User: How can a nanobody grip a surface that mixes exposed strand backbone, charged side chains and a hydrophobic loop? The target is single-stranded DNA-binding protein from Pseudomonadota.

Target: MLKVSIIDGHHQPQSRNTQKGVRYFQNAYVDLGGAYPQHIELPIKAPSEAHPIGDYNVSISSFQVGRYKNLELNPFELSLDPASKAKAQ

Starting nanobody: QVQLVESGGGLVQAGGSLRLSCAASGSDSPMSNMGWYRQAPGKQRELVAAITINGGTAYADSVKGRFTISRGNAKNTVYLQMNSLSVEDTAVYYCAAIEMLILGLVTEEEYYDYWGQGTQVTVSS

This is the structural model for those sequences.
């Protein structure tokens, strides 16, 4: 569905100092159907919660119905499921 | 560090208009989300409007149809056009921003890492 990739050499947890303290993130790449994956900074709550290298799908639980009855994604509360094994044929 | 500087506040008669501006500096990249919050005396700070780098917007119900948020060409400036002002719009207006390169629009103030000093808007009857 919505695929997010954590790529070797770019996967190390990062931090940024802000007015409100330290934010942690990983570089990640999302496939939005264009010619190239789009770079994002994936929020994580701590370096120990960094995702391993691999491909992920954004979990359905990351979506919610907003106050205008629209489907919303909270980028700070994403849940990622590892891409499932390819179905055996 | 990102710094946010608001301008355009002041005194205006009910029914009038103001345009607020906020410029972000101190970052190599555009802010992924920018927004306006306001706080009236004795009240909680509340969202007015937010905008993403790609132009997605959200508005508080109390300002829909009267206020318009937009971004400047460089995408590190945000504007709030406020029309049909009433006394209930009197507040300090704060610019806020998220530097992290996220996907999506964020309306919860706890995720906004950078805040301006605020600009006073006073609407007289």
């Amino acid at each position: 569905m919505l695929k997010v990739s954590i790529i070797d050499g770019h996967h190390q947890p990062q931090s940024r100092n802000t007015q409100k303290g330290v934010r942690y993130f990983q570089n990640a790449y999302v496939d939005l159907g264009g010619a190239y994956p789009q770079h994002i900074e994936l929020p994580i709550k701590a370096p120990s919660e960094a995702h391993p290298i691999g491909d992920y799908n954004v979990s359905i639980s990351s979506f919610q119905v907003g106050r205008y009855k629209n489907l919303e994604l909270n980028p700070f509360e994403l849940s990622l499921d590892p891409a499932s094994k390819a179905k055996a044929q | 560090q990102v710094q946010l500087v608001e301008s355009g506040g002041g005194l205006v008669q009910a029914g009038g208009s103001l345009r607020l501006s906020c410029a972000a500096s101190g970052s190599d990249s555009p802010m992924s989300n920018m927004g306006w919050y306001r706080q009236a005396p004795g009240k909680q700070r509340e969202l007015v409007a937010a905008i993403t780098i790609n132009g997605g917007t959200a508005y508080a119900d109390s300002v829909k149809g009267r206020f318009t948020i937009s971004r400047g060409n460089a995408k590190n400036t945000v504007y709030l056009q406020m029309n049909s002002l009433s006394v209930e719009d009197t507040a300090v207006y704060y610019c806020a921003a998220i530097e992290m390169l996220i996907l999506g629009l964020v309306t919860e103030e706890e995720y906004y890492d950078y805040w301006g000093q605020g600009t006073q808007v006073t609407v007289s009857s």

Model: It has to cover nonpolar groups while finding partners for the polar ones it buries. All structures and binding outcomes here come from computation, not experiment. Numbering is sequential along each chain, with no antibody scheme. Each candidate mutates the baseline, the best binder so far.

User: What happens with L101G and Y112M in CDR3?

Model: The candidate scores below the baseline. Originally, L101 rests against target H39, I40 and E41, with backbone hydrogen bonds to E41, while Y112 has a backbone bond to target K20. The mutant has no reliable pose. Glycine may loosen the loop, but neither mutation is isolated.

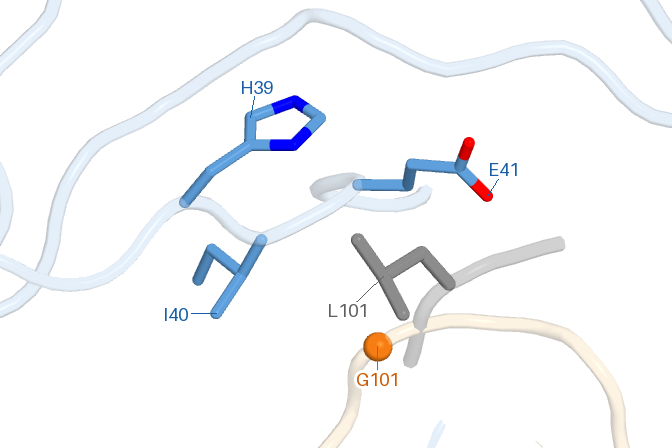
L101G beside target H39, I40 and E41, with the old side chain gray, the new orange and the target blue. Throughout, dashed lines are the polar contacts of just the one model drawn; only those that persist from model to model count as bonds in the text.

User: What about S29H, Y59N and V106T, one in each CDR?

Model: Together they are predicted to strengthen binding, and all three carry forward. H29 grazes target R16, where serine has no steady contact. N59 gives up a backbone hydrogen bond to target Y68. T106 retains valine's contact with target P75 but leaves F76. These contacts do not clearly explain the gain.

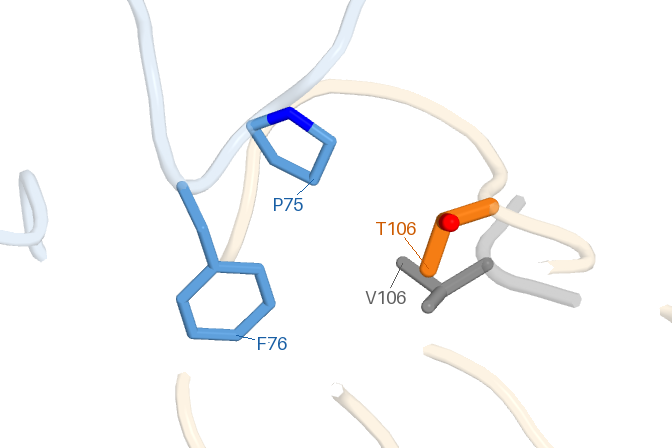
V106T beside target P75 and F76.

User: And P30V with I102V?

Model: This candidate scores far above the baseline and replaces it. In CDR3, the smaller V102 keeps target P75 and trades F76 for P43. Position 30 has no steady contact either way, but neighboring H29 now packs against and hydrogen-bonds to target R16, while binder E99 swaps its R16 salt bridge for a backbone bond. Removing proline may let CDR1 settle, though either mutation could be responsible.

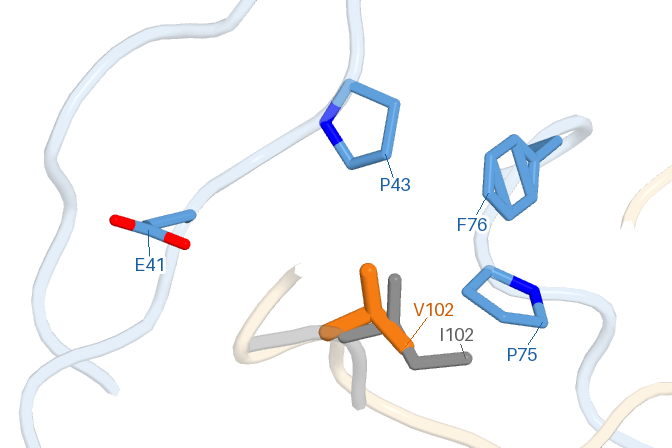
I102V among target E41, P43, P75 and F76.

User: How do V102G, G104F and Y111S fare?

Model: They score far below the baseline, with no dependable pose. They remove the valine touching target P43 and P75 and the tyrosine engaging target F76 and E77. Phenylalanine may also be too bulky where G104 skims target L73 and P75.

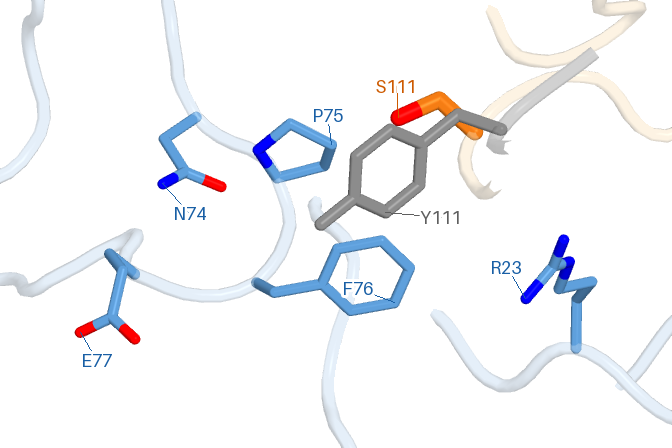
Y111S near target R23, F76 and E77.

User: What do H29Y, E99Y and L105N do?

Model: They are predicted to weaken binding greatly. Y29 still lies against target R16 but lacks histidine's hydrogen bond. Y99 preserves its R16 contacts, and N105 its backbone bond to target L73. Binder L101 and V102 lose target H39 and P43, respectively, so several losses may add up.

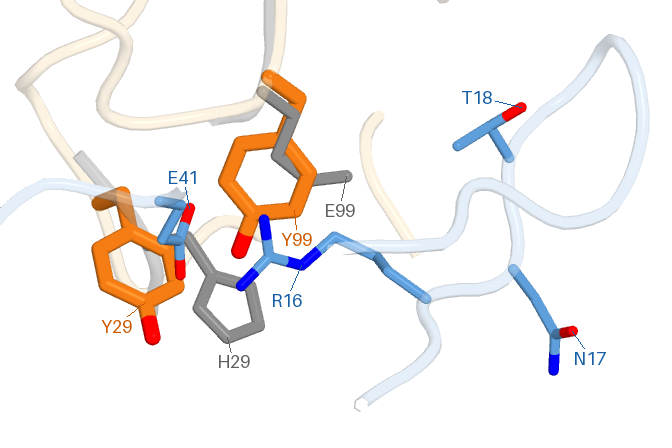
E99Y and H29Y around target R16, N17, T18 and E41.

User: And T106P alone?

Model: It scores far below the baseline. Proline keeps target P75 and adds F76, but binder L103 loses target L78, and E99 loses its backbone bond to target R16. Proline's rigid ring may distort CDR3, or threonine's hydroxyl may be missed.

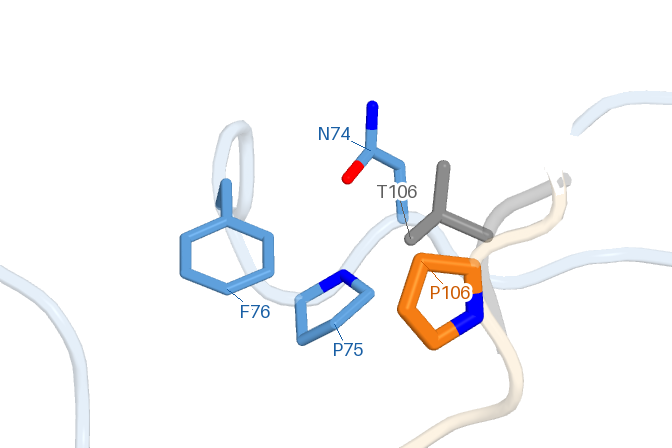
T106P beside target N74, P75 and F76.

User: What if H29S and T106V restore those starting residues?

Model: Predicted binding weakens sharply. S29 loses both contacts with target R16. V106 adds target F76 to P75, while binder L103 loses target L78 and L105 loses its backbone bond to target L73. As with proline, reaching F76 from position 106 accompanies losses nearby.

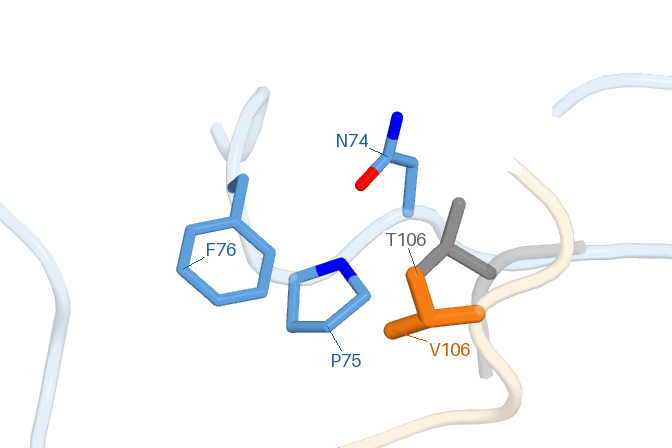
T106V beside target N74, P75 and F76.

User: How about I98Y and E110D?

Model: The pair scores far below the baseline. Y98 still touches target F76, and D110 keeps the backbone bond to target K20. However, binder H29 and E99 lose their hydrogen bonds to target R16, suggesting an indirect cost through loop position.

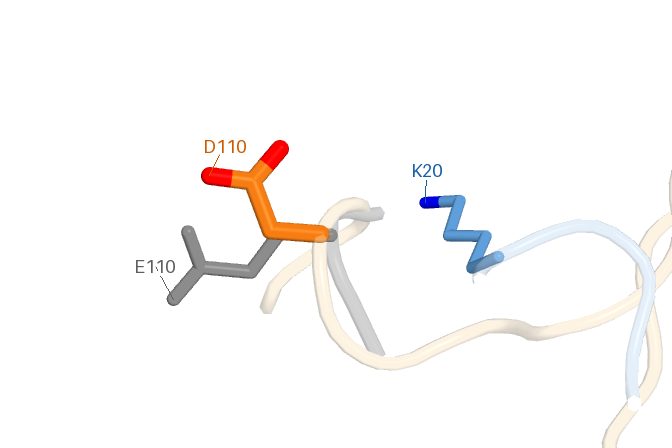
E110D beside target K20.

User: What does L101N do by itself?

Model: It is predicted to strengthen binding and joins the baseline. Asparagine keeps both backbone bonds to target E41 and replaces leucine's packing with a hydrogen bond to the backbone of target H39. An amide plausibly suits this strand's exposed polar groups. Elsewhere, binder L103 gains target V30, D113 hydrogen-bonds to target T18, and M100 trades target P43 for F76.

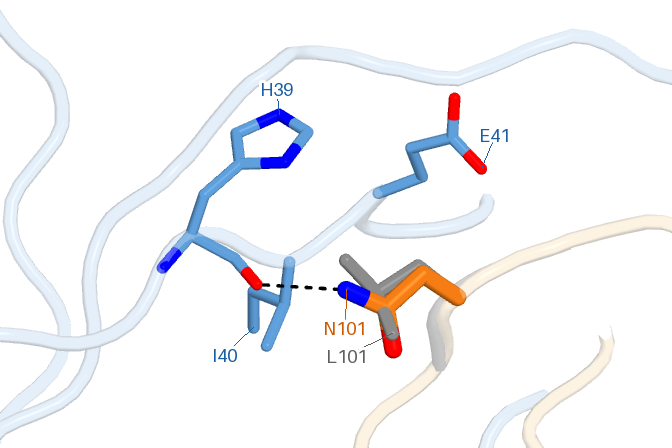
L101N along target H39, I40 and E41.

User: And T106P combined with T107V?

Model: This candidate scores far below the baseline. P106 again adds target F76, while V107 touches target Y68 as threonine does. Binder M100 loses F76, and D113 its hydrogen bond to target T18. Given its earlier result alone, proline is the likelier cause.

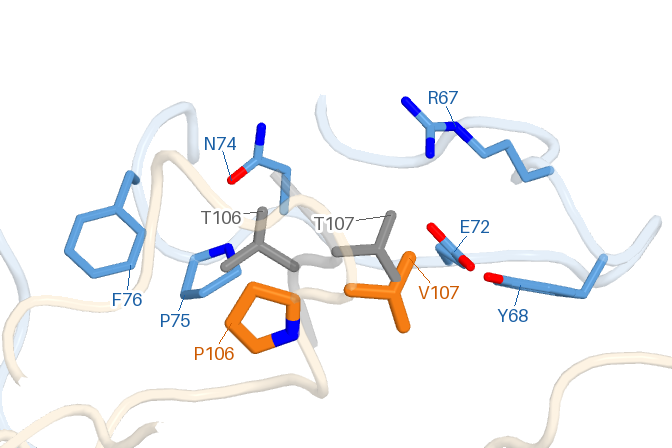
T106P and T107V near target Y68, P75 and F76.

User: What comes of M100F and T107P?

Model: They are predicted to weaken binding. F100 keeps target R23, F25 and E41 and gains R16 and T18, but leaves F76. P107 still touches target Y68, though binder A60 no longer does. Flexible methionine may fit this mixed surface better, or proline may strain the loop.

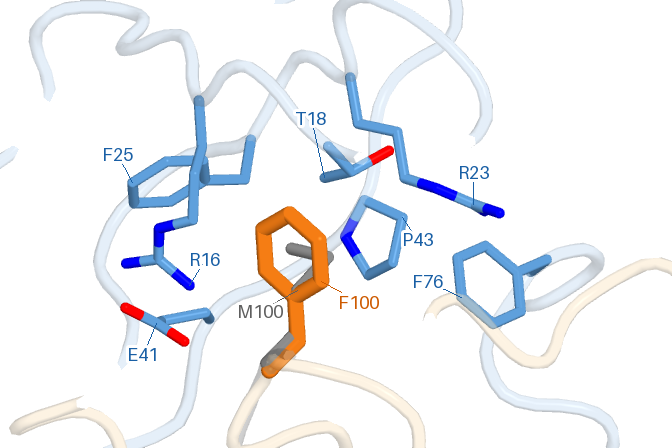
M100F among target R16, T18, R23, F25, E41 and F76.

User: What about H29S, V102I and Y112M?

Model: The trio scores far below the baseline. S29 hydrogen-bonds to target R16 but lacks histidine's packing. I102 retains target P43 and P75, and position 112 still only brushes target K20. Such modest contact changes leave the size of the drop unexplained.

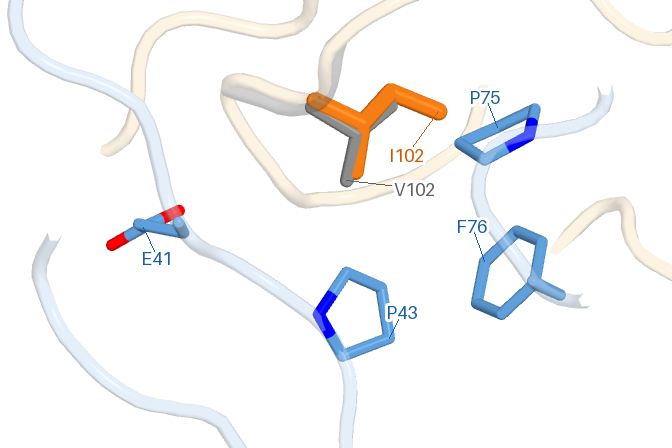
V102I among target E41, P43, P75 and F76.

User: And N33R with Y111F?

Model: Binding is predicted to weaken substantially. R33 loses asparagine's faint contact with target P75. F111 lies against target N74, F76 and E77 but has no hydroxyl to bond with E77, and the backbone bond to target R23 disappears. Binder H29 also leaves target R16, so the hydroxyl may be only part of the story.

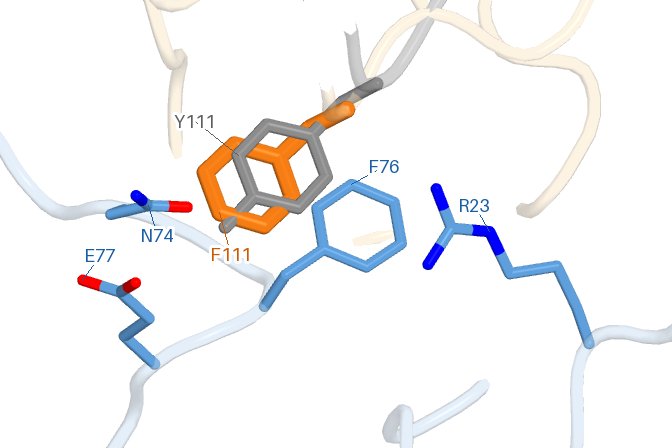
Y111F near target R23, N74, F76 and E77.

User: How do G104L, E108R and Y112H compare?

Model: They score far below the baseline, and the pose is uncertain. E108 forms a salt bridge with target R67, which arginine would probably repel. Leucine may crowd position 104, while Y112 has only a glancing contact with target K20 to lose.

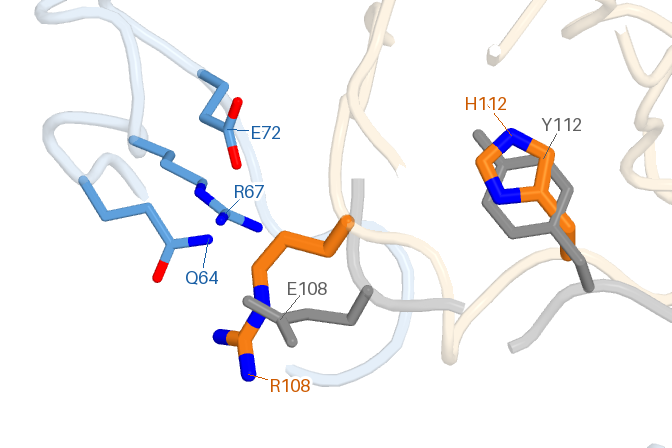
E108R and Y112H with target Q64, R67 and E72.

User: What does T57N change in CDR2?

Model: It scores about level with the baseline, which stays as it is. Threonine just grazes target N70 and asparagine makes no steady contact, consistent with a peripheral position.

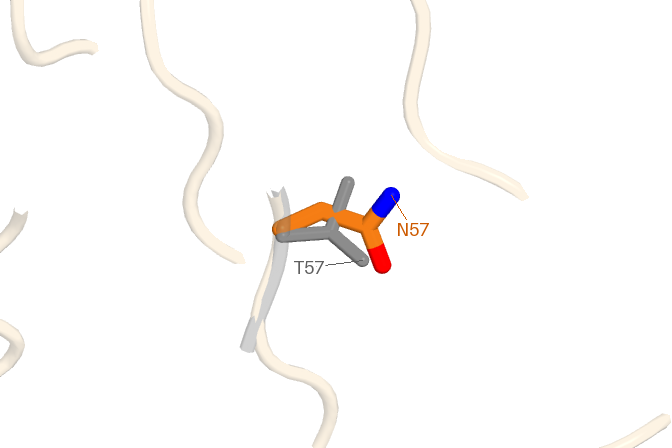
T57N, with no target residue close enough to draw.

User: And V102I, L105N and Y111W?

Model: They are predicted to weaken binding markedly. I102 trades target P43 for F76, and N105 loses the backbone bond to target L73. W111 rests on target F76 and E77 without tyrosine's bonds to E77 and R23. Packing apparently fails to make up for the lost hydrogen bonds.

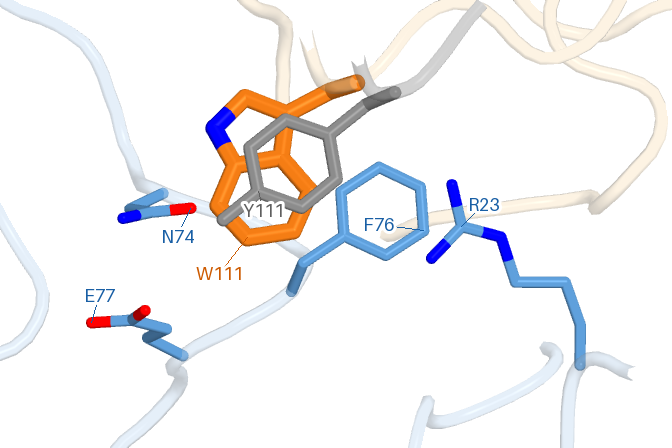
Y111W near target R23, N74, F76 and E77.

User: What happens with N101D, G104R and Y112H?

Model: The candidate scores far below the baseline and yields no trustworthy pose. Aspartate cannot donate asparagine's side-chain hydrogen bond, and would put negative charge near target E41. Arginine adds bulk near target L73 and P75. Either could contribute, as could H112 near target K20.

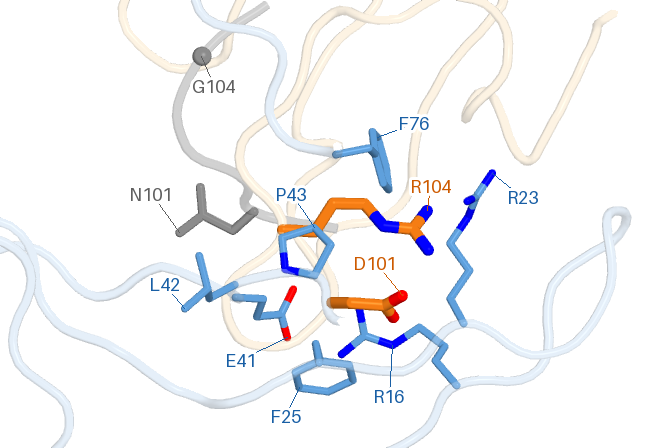
N101D and G104R laid onto the baseline pose, with target R16, R23, F25, E41, P43 and F76.

User: Which design comes out best, and what does this target want?

Model: The best carries S29H, P30V, Y59N, L101N, I102V and V106T. It scores far above the start, with a confidently predicted interface.

Final nanobody: QVQLVESGGGLVQAGGSLRLSCAASGSDHVMSNMGWYRQAPGKQRELVAAITINGGTANADSVKGRFTISRGNAKNTVYLQMNSLSVEDTAVYYCAAIEMNVLGLTTEEEYYDYWGQGTQVTVSS

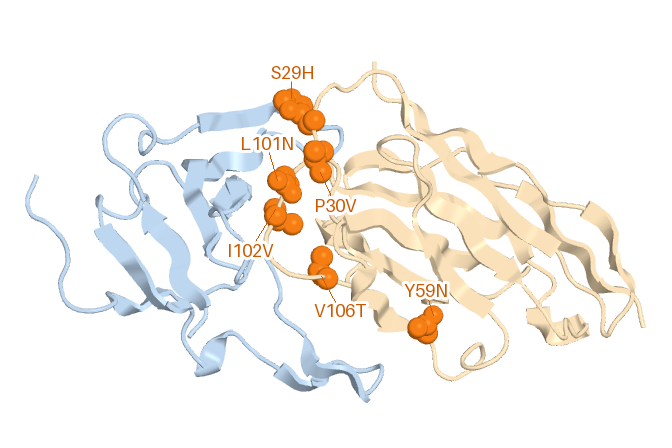
The final complex, with the target pale blue, the binder pale orange and side chains that differ from the start as orange spheres.

The predictions favor a CDR3 that combines backbone pairing with close packing. Binder positions 101 and 105 pair with target E41 and L73, and a neutral amide at 101, reaching the backbone of target H39, is the only gain isolated to one mutation. Around it, they favor flexible M100 against target F25 and F76, compact V102 against target P43 and P75, and small, polar T106 on P75. Unmutated L103 covers the hydrophobic target residues V30, I40, L73 and L78.

The favored polar contacts include two rings that both pack and hydrogen-bond: H29 at target R16, and Y111 at target F76 and E77. Acidic binder residues E108 and D113 meet target R67 and R23, respectively.

The predictions argue most directly against proline at binder position 106. Less certainly, because these mutations come in groups, they disfavor bulk at 104, glycine at 101 or 102, negative charge at 101, positive charge at 108, and replacing H29 or Y111.